Stepwise mutation of a minibinder against a zebrafish SH2 domain

The target is the SH2 domain of phosphatidylinositol 3,4,5-trisphosphate 5-phosphatase 2B from Danio rerio.

Target sequence: WYHRDISRVRAEELLAHAGIDGSFLVRDSESVPGAYALCLLFQRHVHTYRILPDADGLLAVQATQGVQVNCFRTLGDLVLGYQNPNKGLVAPLLYPV

Starting minibinder sequence: SIRRIRRRILRDVEDIIRDRDGRIMHLFYPGLNMSERDLERLKRRVERILRRLNAYDVEIKYELKRVGNRTELNITIYFLTDEELRRRQ

Here is the predicted structure of the unmutated complex.
């Protein structure tokens, strides 16, 4: 599910072809070095959340950093954390693409 | 405080609009003490950012929900395609 060198457009194409709500991937951000984009298919649209590292390298979805409970050591731990419902995403992360 | 969280939200929104890392971008703020009046003040500040950045291709939706004794805010930022802009004349 982690695509280091994939473009935003290519990622959206892959998710549209999967076509199942909860299909997701993570890619590098095109604009912010060291950031990631979590791309999630829901109701025929690709929804994107930015993942940012802090000074210690802990990863969080942007805007959750003030809550402190949603920081992760790796992208893998972050994905596992968002497989549970009611975590603030439009859908849980169900199907890696 | 509400002023500190508002400053953080405005910075995050501006960053998303400048960086354009996806066609539909989400910001989610759990555990707030934000009223509808606070949200209206935030919206006015966000509109000023849109004008300053000349971001006429951006549409923003807000959802403020009560969760227990706190509130949470979901901000969805849409970057409209040329085709979508043409339809909105």
């Amino acid at each position: 599910w982690y695509h280091r060198d994939i473009s935003r457009v290519r990622a959206e194409e892959l998710l549209a072809h999967a076509g199942i709500d909860g299909s997701f991937l993570v890619r590098d951000s095109e604009s912010v070095p060291g950031a990631y984009a979590l791309c999630l298919l829901f109701q025929r649209h690709v929804h994107t959340y930015r993942i940012l590292p802090d000074a210690d390298g802990l990863l969080a979805v942007q805007a959750t950093q003030g809550v402190q409970v949603n920081c992760f050591r790796t992208l893998g731990d972050l994905v596992l954390g968002y497989q549970n419902p009611n975590k603030g995403l439009v859908a849980p992360l169900l199907y890696p693409v | 405080s509400i002023r500190r969280i508002r400053r953080r939200i405005l910075r995050d929104v501006e960053d998303i609009i400048r960086d354009r890392d996806g066609r539909i971008m989400h910001l989610f703020y759990p555990g707030l003490n934000m009223s509808e009046r606070d949200l209206e003040r935030l919206k006015r500040r966000v509109e000023r950012i849109l004008r300053r950045l000349n971001a006429y291709d951006v549409e923003i939706k807000y959802e403020l929900k009560r969760v227990g004794n706190r509130t949470e805010l979901n901000i969805t930022i849409y970057f409209l395609t040329d085709e979508e802009l043409r339809r909105r004349q």

Every structure and every verdict on binding here comes from a prediction, not a measurement.

Step 1 applies D12N/D19G to the starting design. Binder Asp12, in the first helix, grazes target Gln62 and Ala63, while loop residue Asp19 lies against target Ser31 and forms a salt bridge with Arg50. The pair ranks better and is carried forward. Asn12 now hydrogen bonds to target Gln62. Gly19 gives up the salt bridge, but binder Asp21 gains a hydrogen bond to the backbone of target Glu30. Glycine may let the loop settle, though either mutation could be responsible.

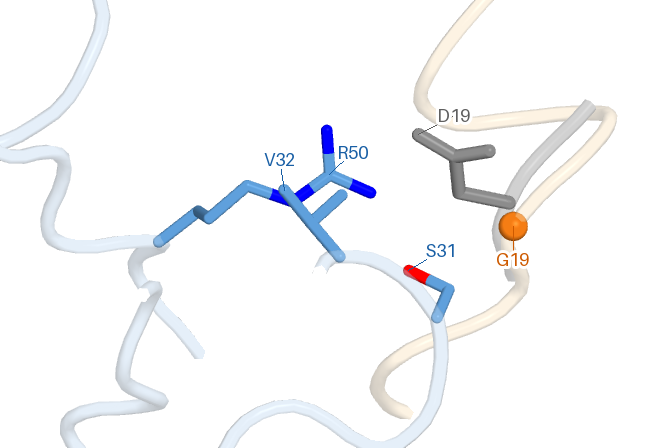
D19G near target Ser31, Val32 and Arg50, with the old side chain gray, the new one orange and target residues blue. These views use one predicted model apiece and draw its polar contacts as dashes; the description keeps to bonds found in a majority of the models.

Step 2 is D21K/I24M. The binder's loop residue Asp21 hydrogen bonds to target Arg27, Ser29, Glu30 and Ser31 and pairs with the charge of Arg50. Binder Ile24, in the first strand, rests on target His45 and His47 and shares a backbone hydrogen bond with Thr48. The variant ranks far worse and cannot be placed reliably on the target. A lysine facing Arg50 is a plausible cause, but the methionine's effect is not separated.

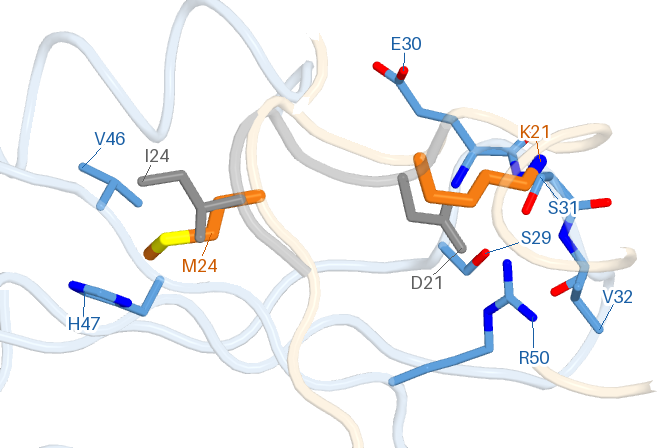
D21K/I24M laid onto the earlier pose, with target Ser29, Ser31, His47 and Arg50.

Step 3, D15L, replaces a helix aspartate that only brushes target Arg50. It ranks far worse than the best design so far. Leucine makes the same marginal contact, so the contacts do not explain the drop. An acid here may attract Arg50 even without a direct salt bridge.

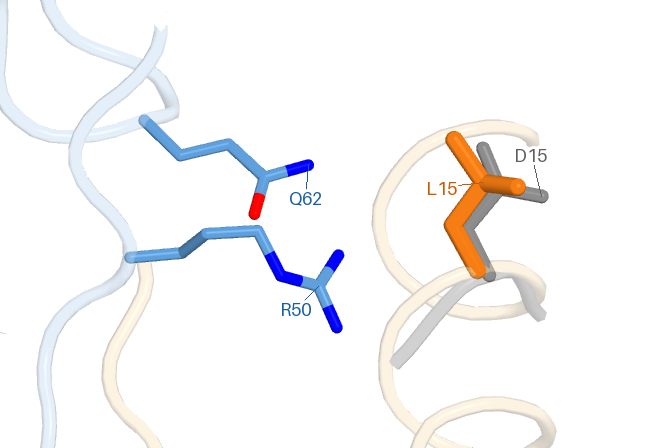
D15L beside target Arg50 and Gln62.

Step 4 tries R8E/G31E. Neither the binder's helical Arg8 nor its loop Gly31 has a lasting contact with the target. This design ranks better, and both mutations stay. Glu8 still makes no steady contact, but Glu31 meets target Val67 and binder Pro30 settles against target Thr64. The added packing may help, as may the more negative overall charge.

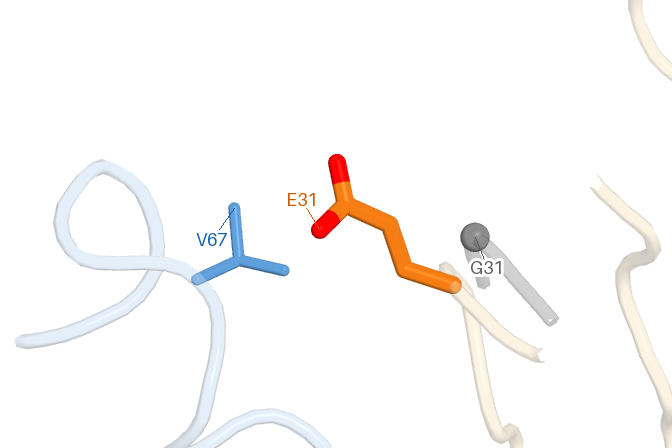
G31E next to target Val67.

Step 5 makes N12L in the helix, where Asn12 now only skims target Gln62. The rank is about the same, and asparagine stays. Leucine sits more fully against Gln62, while binder Glu31 loses target Val67, possibly an even trade.

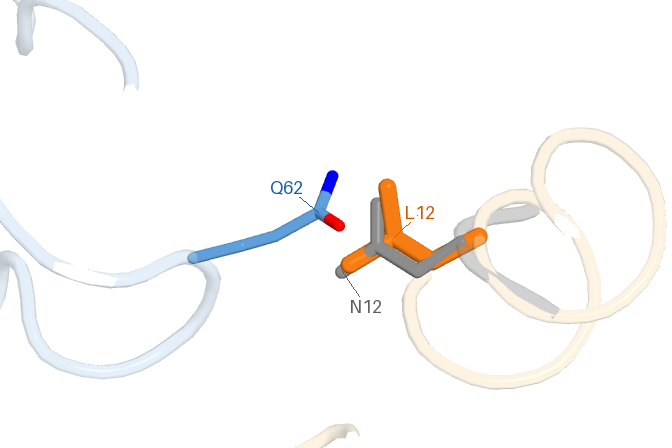
N12L with target Gln62.

Step 6 is R23E, at a loop arginine whose backbone hydrogen bonds to target Glu12. It ranks roughly level and is not kept. Glu23 retains that bond and adds packing against target Val46, but brings its charge close to the like charge of Glu12. Binder Arg20 gains a backbone bond to target Arg8, and Asp21 loses packing against target Ser29. Gains and costs may cancel.

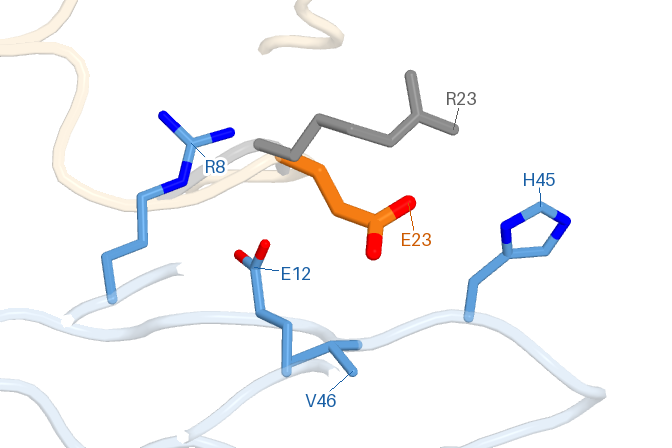
R23E among target Arg8, Glu12, His45 and Val46.

Step 7 combines I16Y/R23E. Binder Ile16, in the helix, lightly touches target Arg50 and Gln62, and Arg23 has its backbone bond to target Glu12. The combination ranks far worse. Tyr16 presses against Arg50, and Glu23 adds hydrogen bonds to target His45 and Val46. Other contacts rearrange, with binder Leu27 losing target Gln62 as Phe28 and Pro30 pick it up. Since R23E alone is neutral, the likelier cause is the tyrosine, perhaps too bulky here.

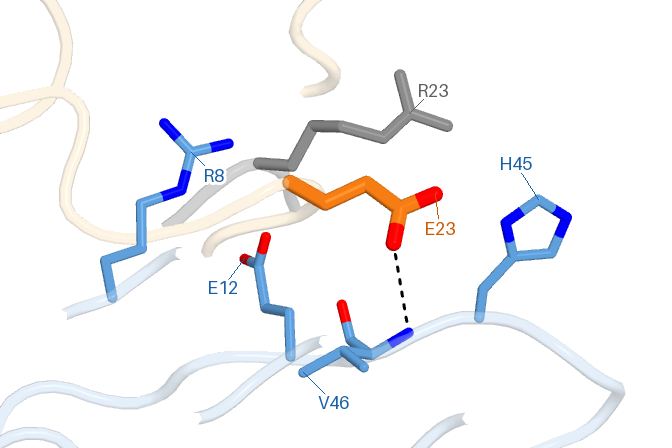
The R23E mutation of I16Y/R23E, with target Arg8, Glu12, His45 and Val46.

Step 8, D21N/R23K, alters the aspartate bonded to target Arg50 and the Ser29 to Ser31 loop, along with the arginine bonded to target Glu12. The result ranks far worse. The binder shifts, leaving Asn21 in faint contact with target Asn86 and Val90 and Lys23 without a steady partner. Asparagine has nearly the shape of aspartate, which points to the lost charge, although the two mutations are not isolated.

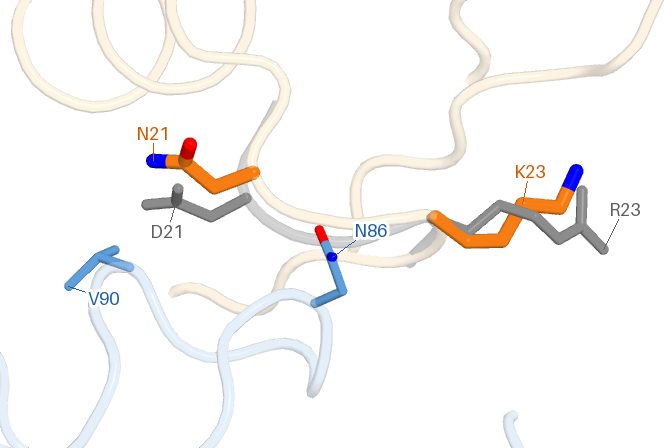
D21N/R23K with the old binder laid onto the new pose, showing target Asn86 and Val90.

Step 9 tests I16H/D21E. Binder Ile16 sits at the fringe of target Arg50 and Gln62, and Asp21 holds its salt bridge and hydrogen bonds. This pair ranks worse. His16 lies against Arg50 and bonds to Gln62. Glu21 keeps the network and adds a salt bridge to target Arg27, but approaches the negative target Glu30, and packing by binder residues 29 to 31 is shifted or lost. The longer acid may fit less well, or histidine may crowd the helix.

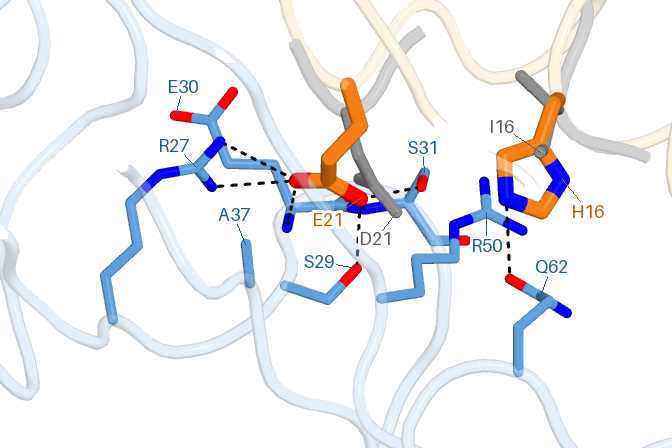
I16H/D21E with target Arg27, Ser29, Glu30, Ser31, Arg50 and Gln62.

Step 10, D15E, lengthens the helix acid that brushes target Arg50. The ranking hardly moves, so Asp15 remains. Glu15 forms a salt bridge with Arg50 to no clear benefit. Taken with D15L, this suggests that negative charge here matters more than direct pairing.

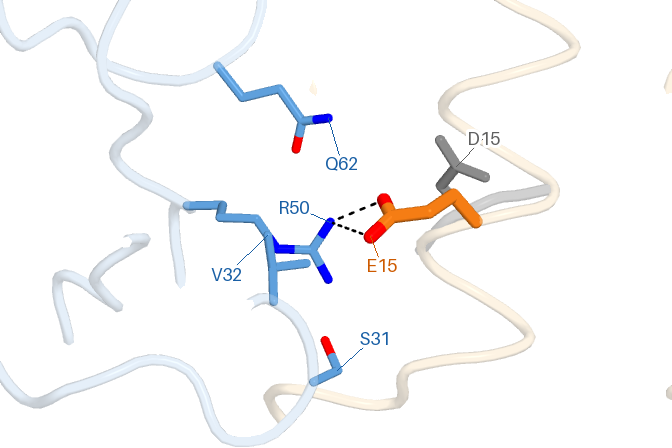
D15E near target Ser31, Val32, Arg50 and Gln62.

Step 11 is G19Q, at the loop glycine in slight contact with target Ser31 and Arg50. Glutamine ranks worse. It rests against Ser31 and hydrogen bonds to Arg50, while binder Glu31 loses target Val67. Both aspartate and glutamine touch more of the target here than glycine does, so glycine's advantage may lie in the loop shapes it allows.

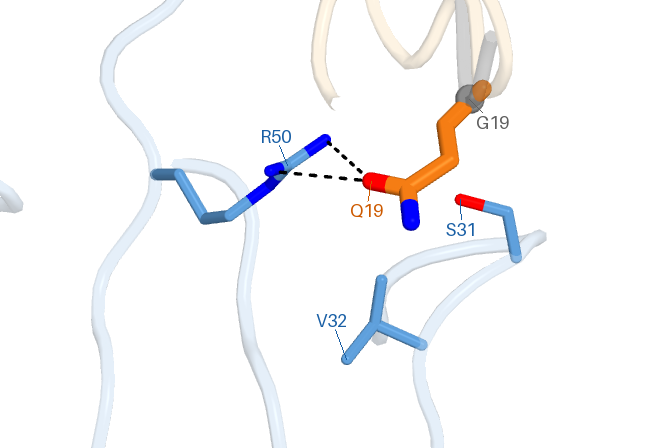
G19Q beside target Ser31, Val32 and Arg50.

Step 12 puts H26I/F28W into the binder's first strand. His26 lies against target His47 and Tyr49, hydrogen bonds to His47 and pairs backbones with Thr48. Binder Phe28 touches target Gly88. The variant ranks about the same and is set aside. Ile26 keeps the packing and backbone pairing without the His47 bond, and Trp28 spreads over target Thr64, Tyr82 and Lys87 to Leu89. The larger ring may offset the lost bond, or neither may matter much.

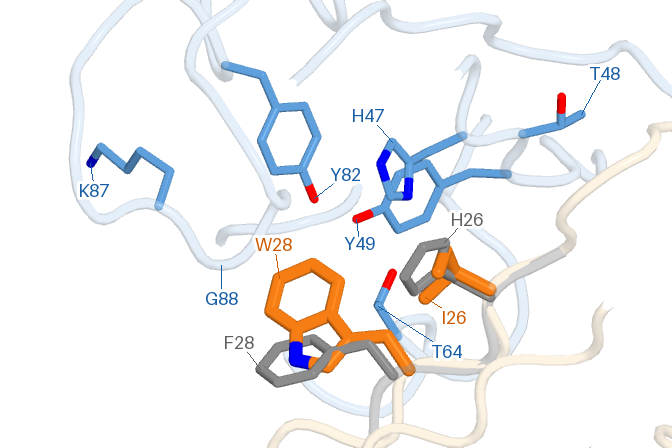
H26I/F28W with target His47, Thr48, Tyr49, Thr64, Tyr82, Lys87 and Gly88.

Step 13, Y29V, shrinks a strand tyrosine that leans on target Ala63. The mutant ranks far worse. Val29 contacts target Thr64 instead, binder Leu27 takes up Ala63, and binder Pro30 and Asp21 lose packing against target Thr64 and Ser29, respectively. The aromatic ring may help seat the whole strand.

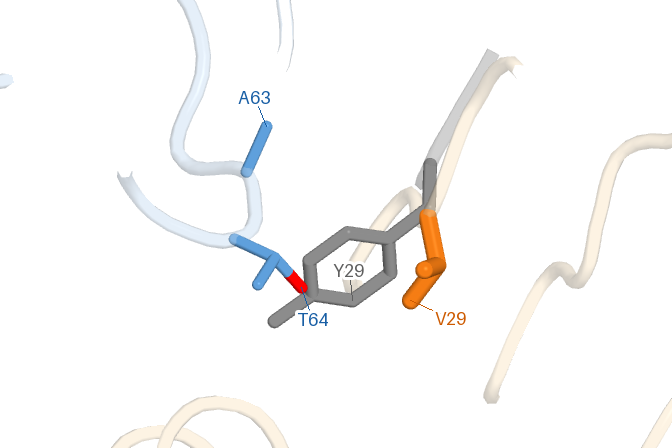
Y29V next to target Ala63 and Thr64.

Step 14 tries D15Y/M25S. The helix's Asp15 grazes target Arg50, and the strand's Met25 covers target Thr48. Together they rank far worse. Tyr15 gets no better hold on Arg50, Ser25 scarcely reaches Thr48, and binder Pro30 and Glu31 lose their packing. Removing the acid could suffice, as D15L suggests, so the cost of losing methionine is uncertain.

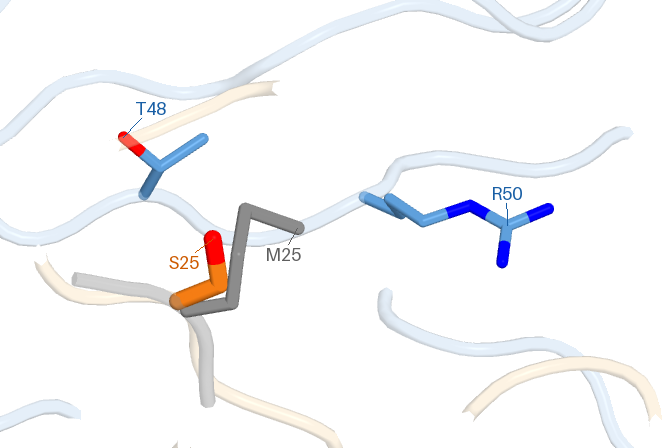
M25S with target Thr48 and Arg50.

Step 15 is R20W, at a binder loop arginine that just reaches target Arg8. It ranks better and becomes the best design so far. Trp20 lies against that arginine and bonds through its backbone to target Ser31. Binder Gly19 gains a backbone bond to target Arg50, and Asp21 meets target Ala37. Asp21 also gives up one bond to Ser31, and binder Arg23 its bond to target Glu12. The gain probably comes from replacing a like charge with an aromatic face, which suits an arginine partner.

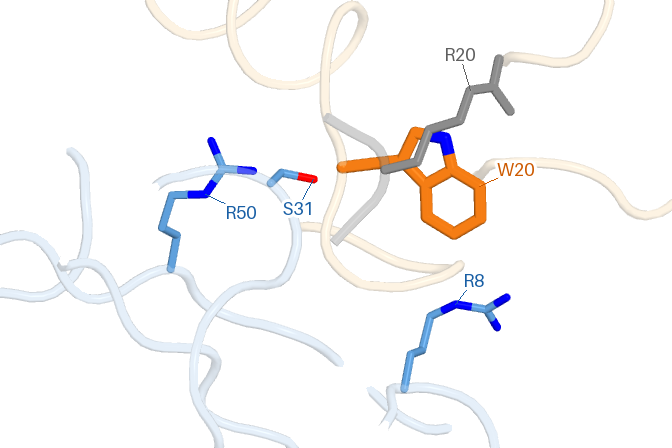
R20W among target Arg8, Ser31 and Arg50.

Step 16 makes I16V/H26N. Binder Ile16 skims target Arg50 and Gln62, while His26 engages target His47, Thr48 and Tyr49. Against the Trp20 design, this ranks worse. Both new residues keep the same kinds of contact with the same partners, so the contacts offer no explanation. Smaller side chains may fill the space less well.

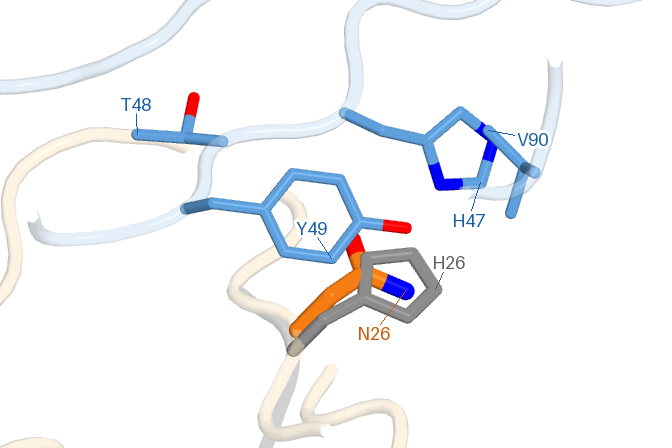
H26N near target His47, Thr48, Tyr49 and Val90.

Step 17, D21L, changes only the loop aspartate, which bonds to target Arg27, Ser29 to Ser31 and Arg50 and touches Ala37. Leucine ranks far worse, and no dependable binding arrangement is predicted. Its side chain can form neither hydrogen bonds nor a salt bridge, which this polar pocket appears to require.

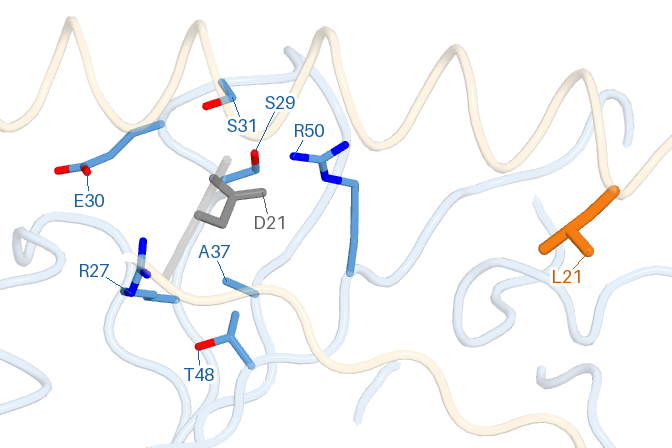
D21L laid onto the earlier pose, with target Arg27, Ser29, Ser31, Ala37 and Arg50.

Step 18 is D21I/F28I, replacing the same aspartate and the strand phenylalanine that rests on target Gly88. This ranks far worse, and the binder's position is left unresolved. Given D21L, a hydrophobic residue at 21 is probably enough to explain it, and F28I cannot be judged separately.

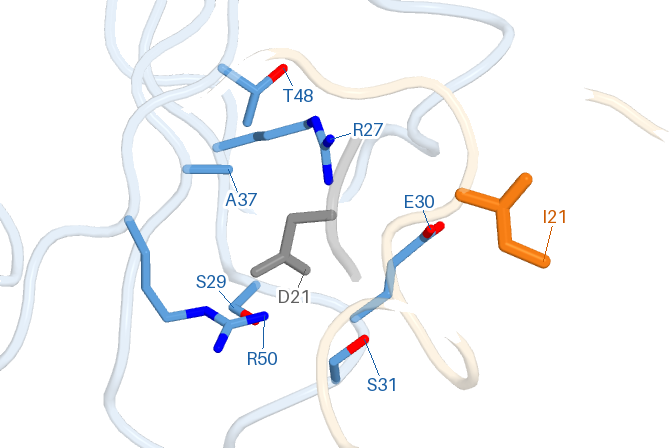
D21I laid onto the earlier pose, with target Arg27, Ser29, Ser31, Ala37 and Arg50.

The best design overall comes from step 15 and carries R8E/D12N/D19G/R20W/G31E. It ranks far better than the start, and its interface is predicted with confidence.

Final sequence: SIRRIRREILRNVEDIIRGWDGRIMHLFYPELNMSERDLERLKRRVERILRRLNAYDVEIKYELKRVGNRTELNITIYFLTDEELRRRQ

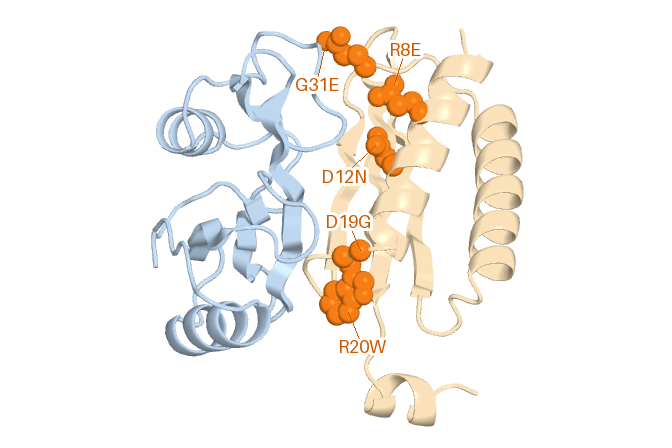
The final complex, with the target pale blue, the binder pale orange and side chains that differ from the start as orange spheres.

The predictions favor a binder anchored by aspartate at position 21, paired with target Arg50 and hydrogen bonded to the target's Ser29 to Ser31 loop. Around it they favor glycine at binder position 19, tryptophan at 20 against target Arg8, and either acid at 15. The binder strand from Ile24 to Tyr29 carries most of the remaining interface, pairing backbones with target Thr48 and placing a tyrosine against target Ala63. Binder positions 12 and 23 tolerate the alternatives tried singly, as do 26 and 28 in H26I/F28W. The glutamates at 8 and 31 are supported only as a pair.

The predictions disfavor replacing binder Asp21, removing the charge at 15, putting glutamine at 19 or cutting Tyr29 down to valine. Keeping Ile16 and Met25 looks prudent, though they change only alongside other mutations. Extra hydrogen bonds or salt bridges do not by themselves improve predicted binding, particularly when packing elsewhere is lost.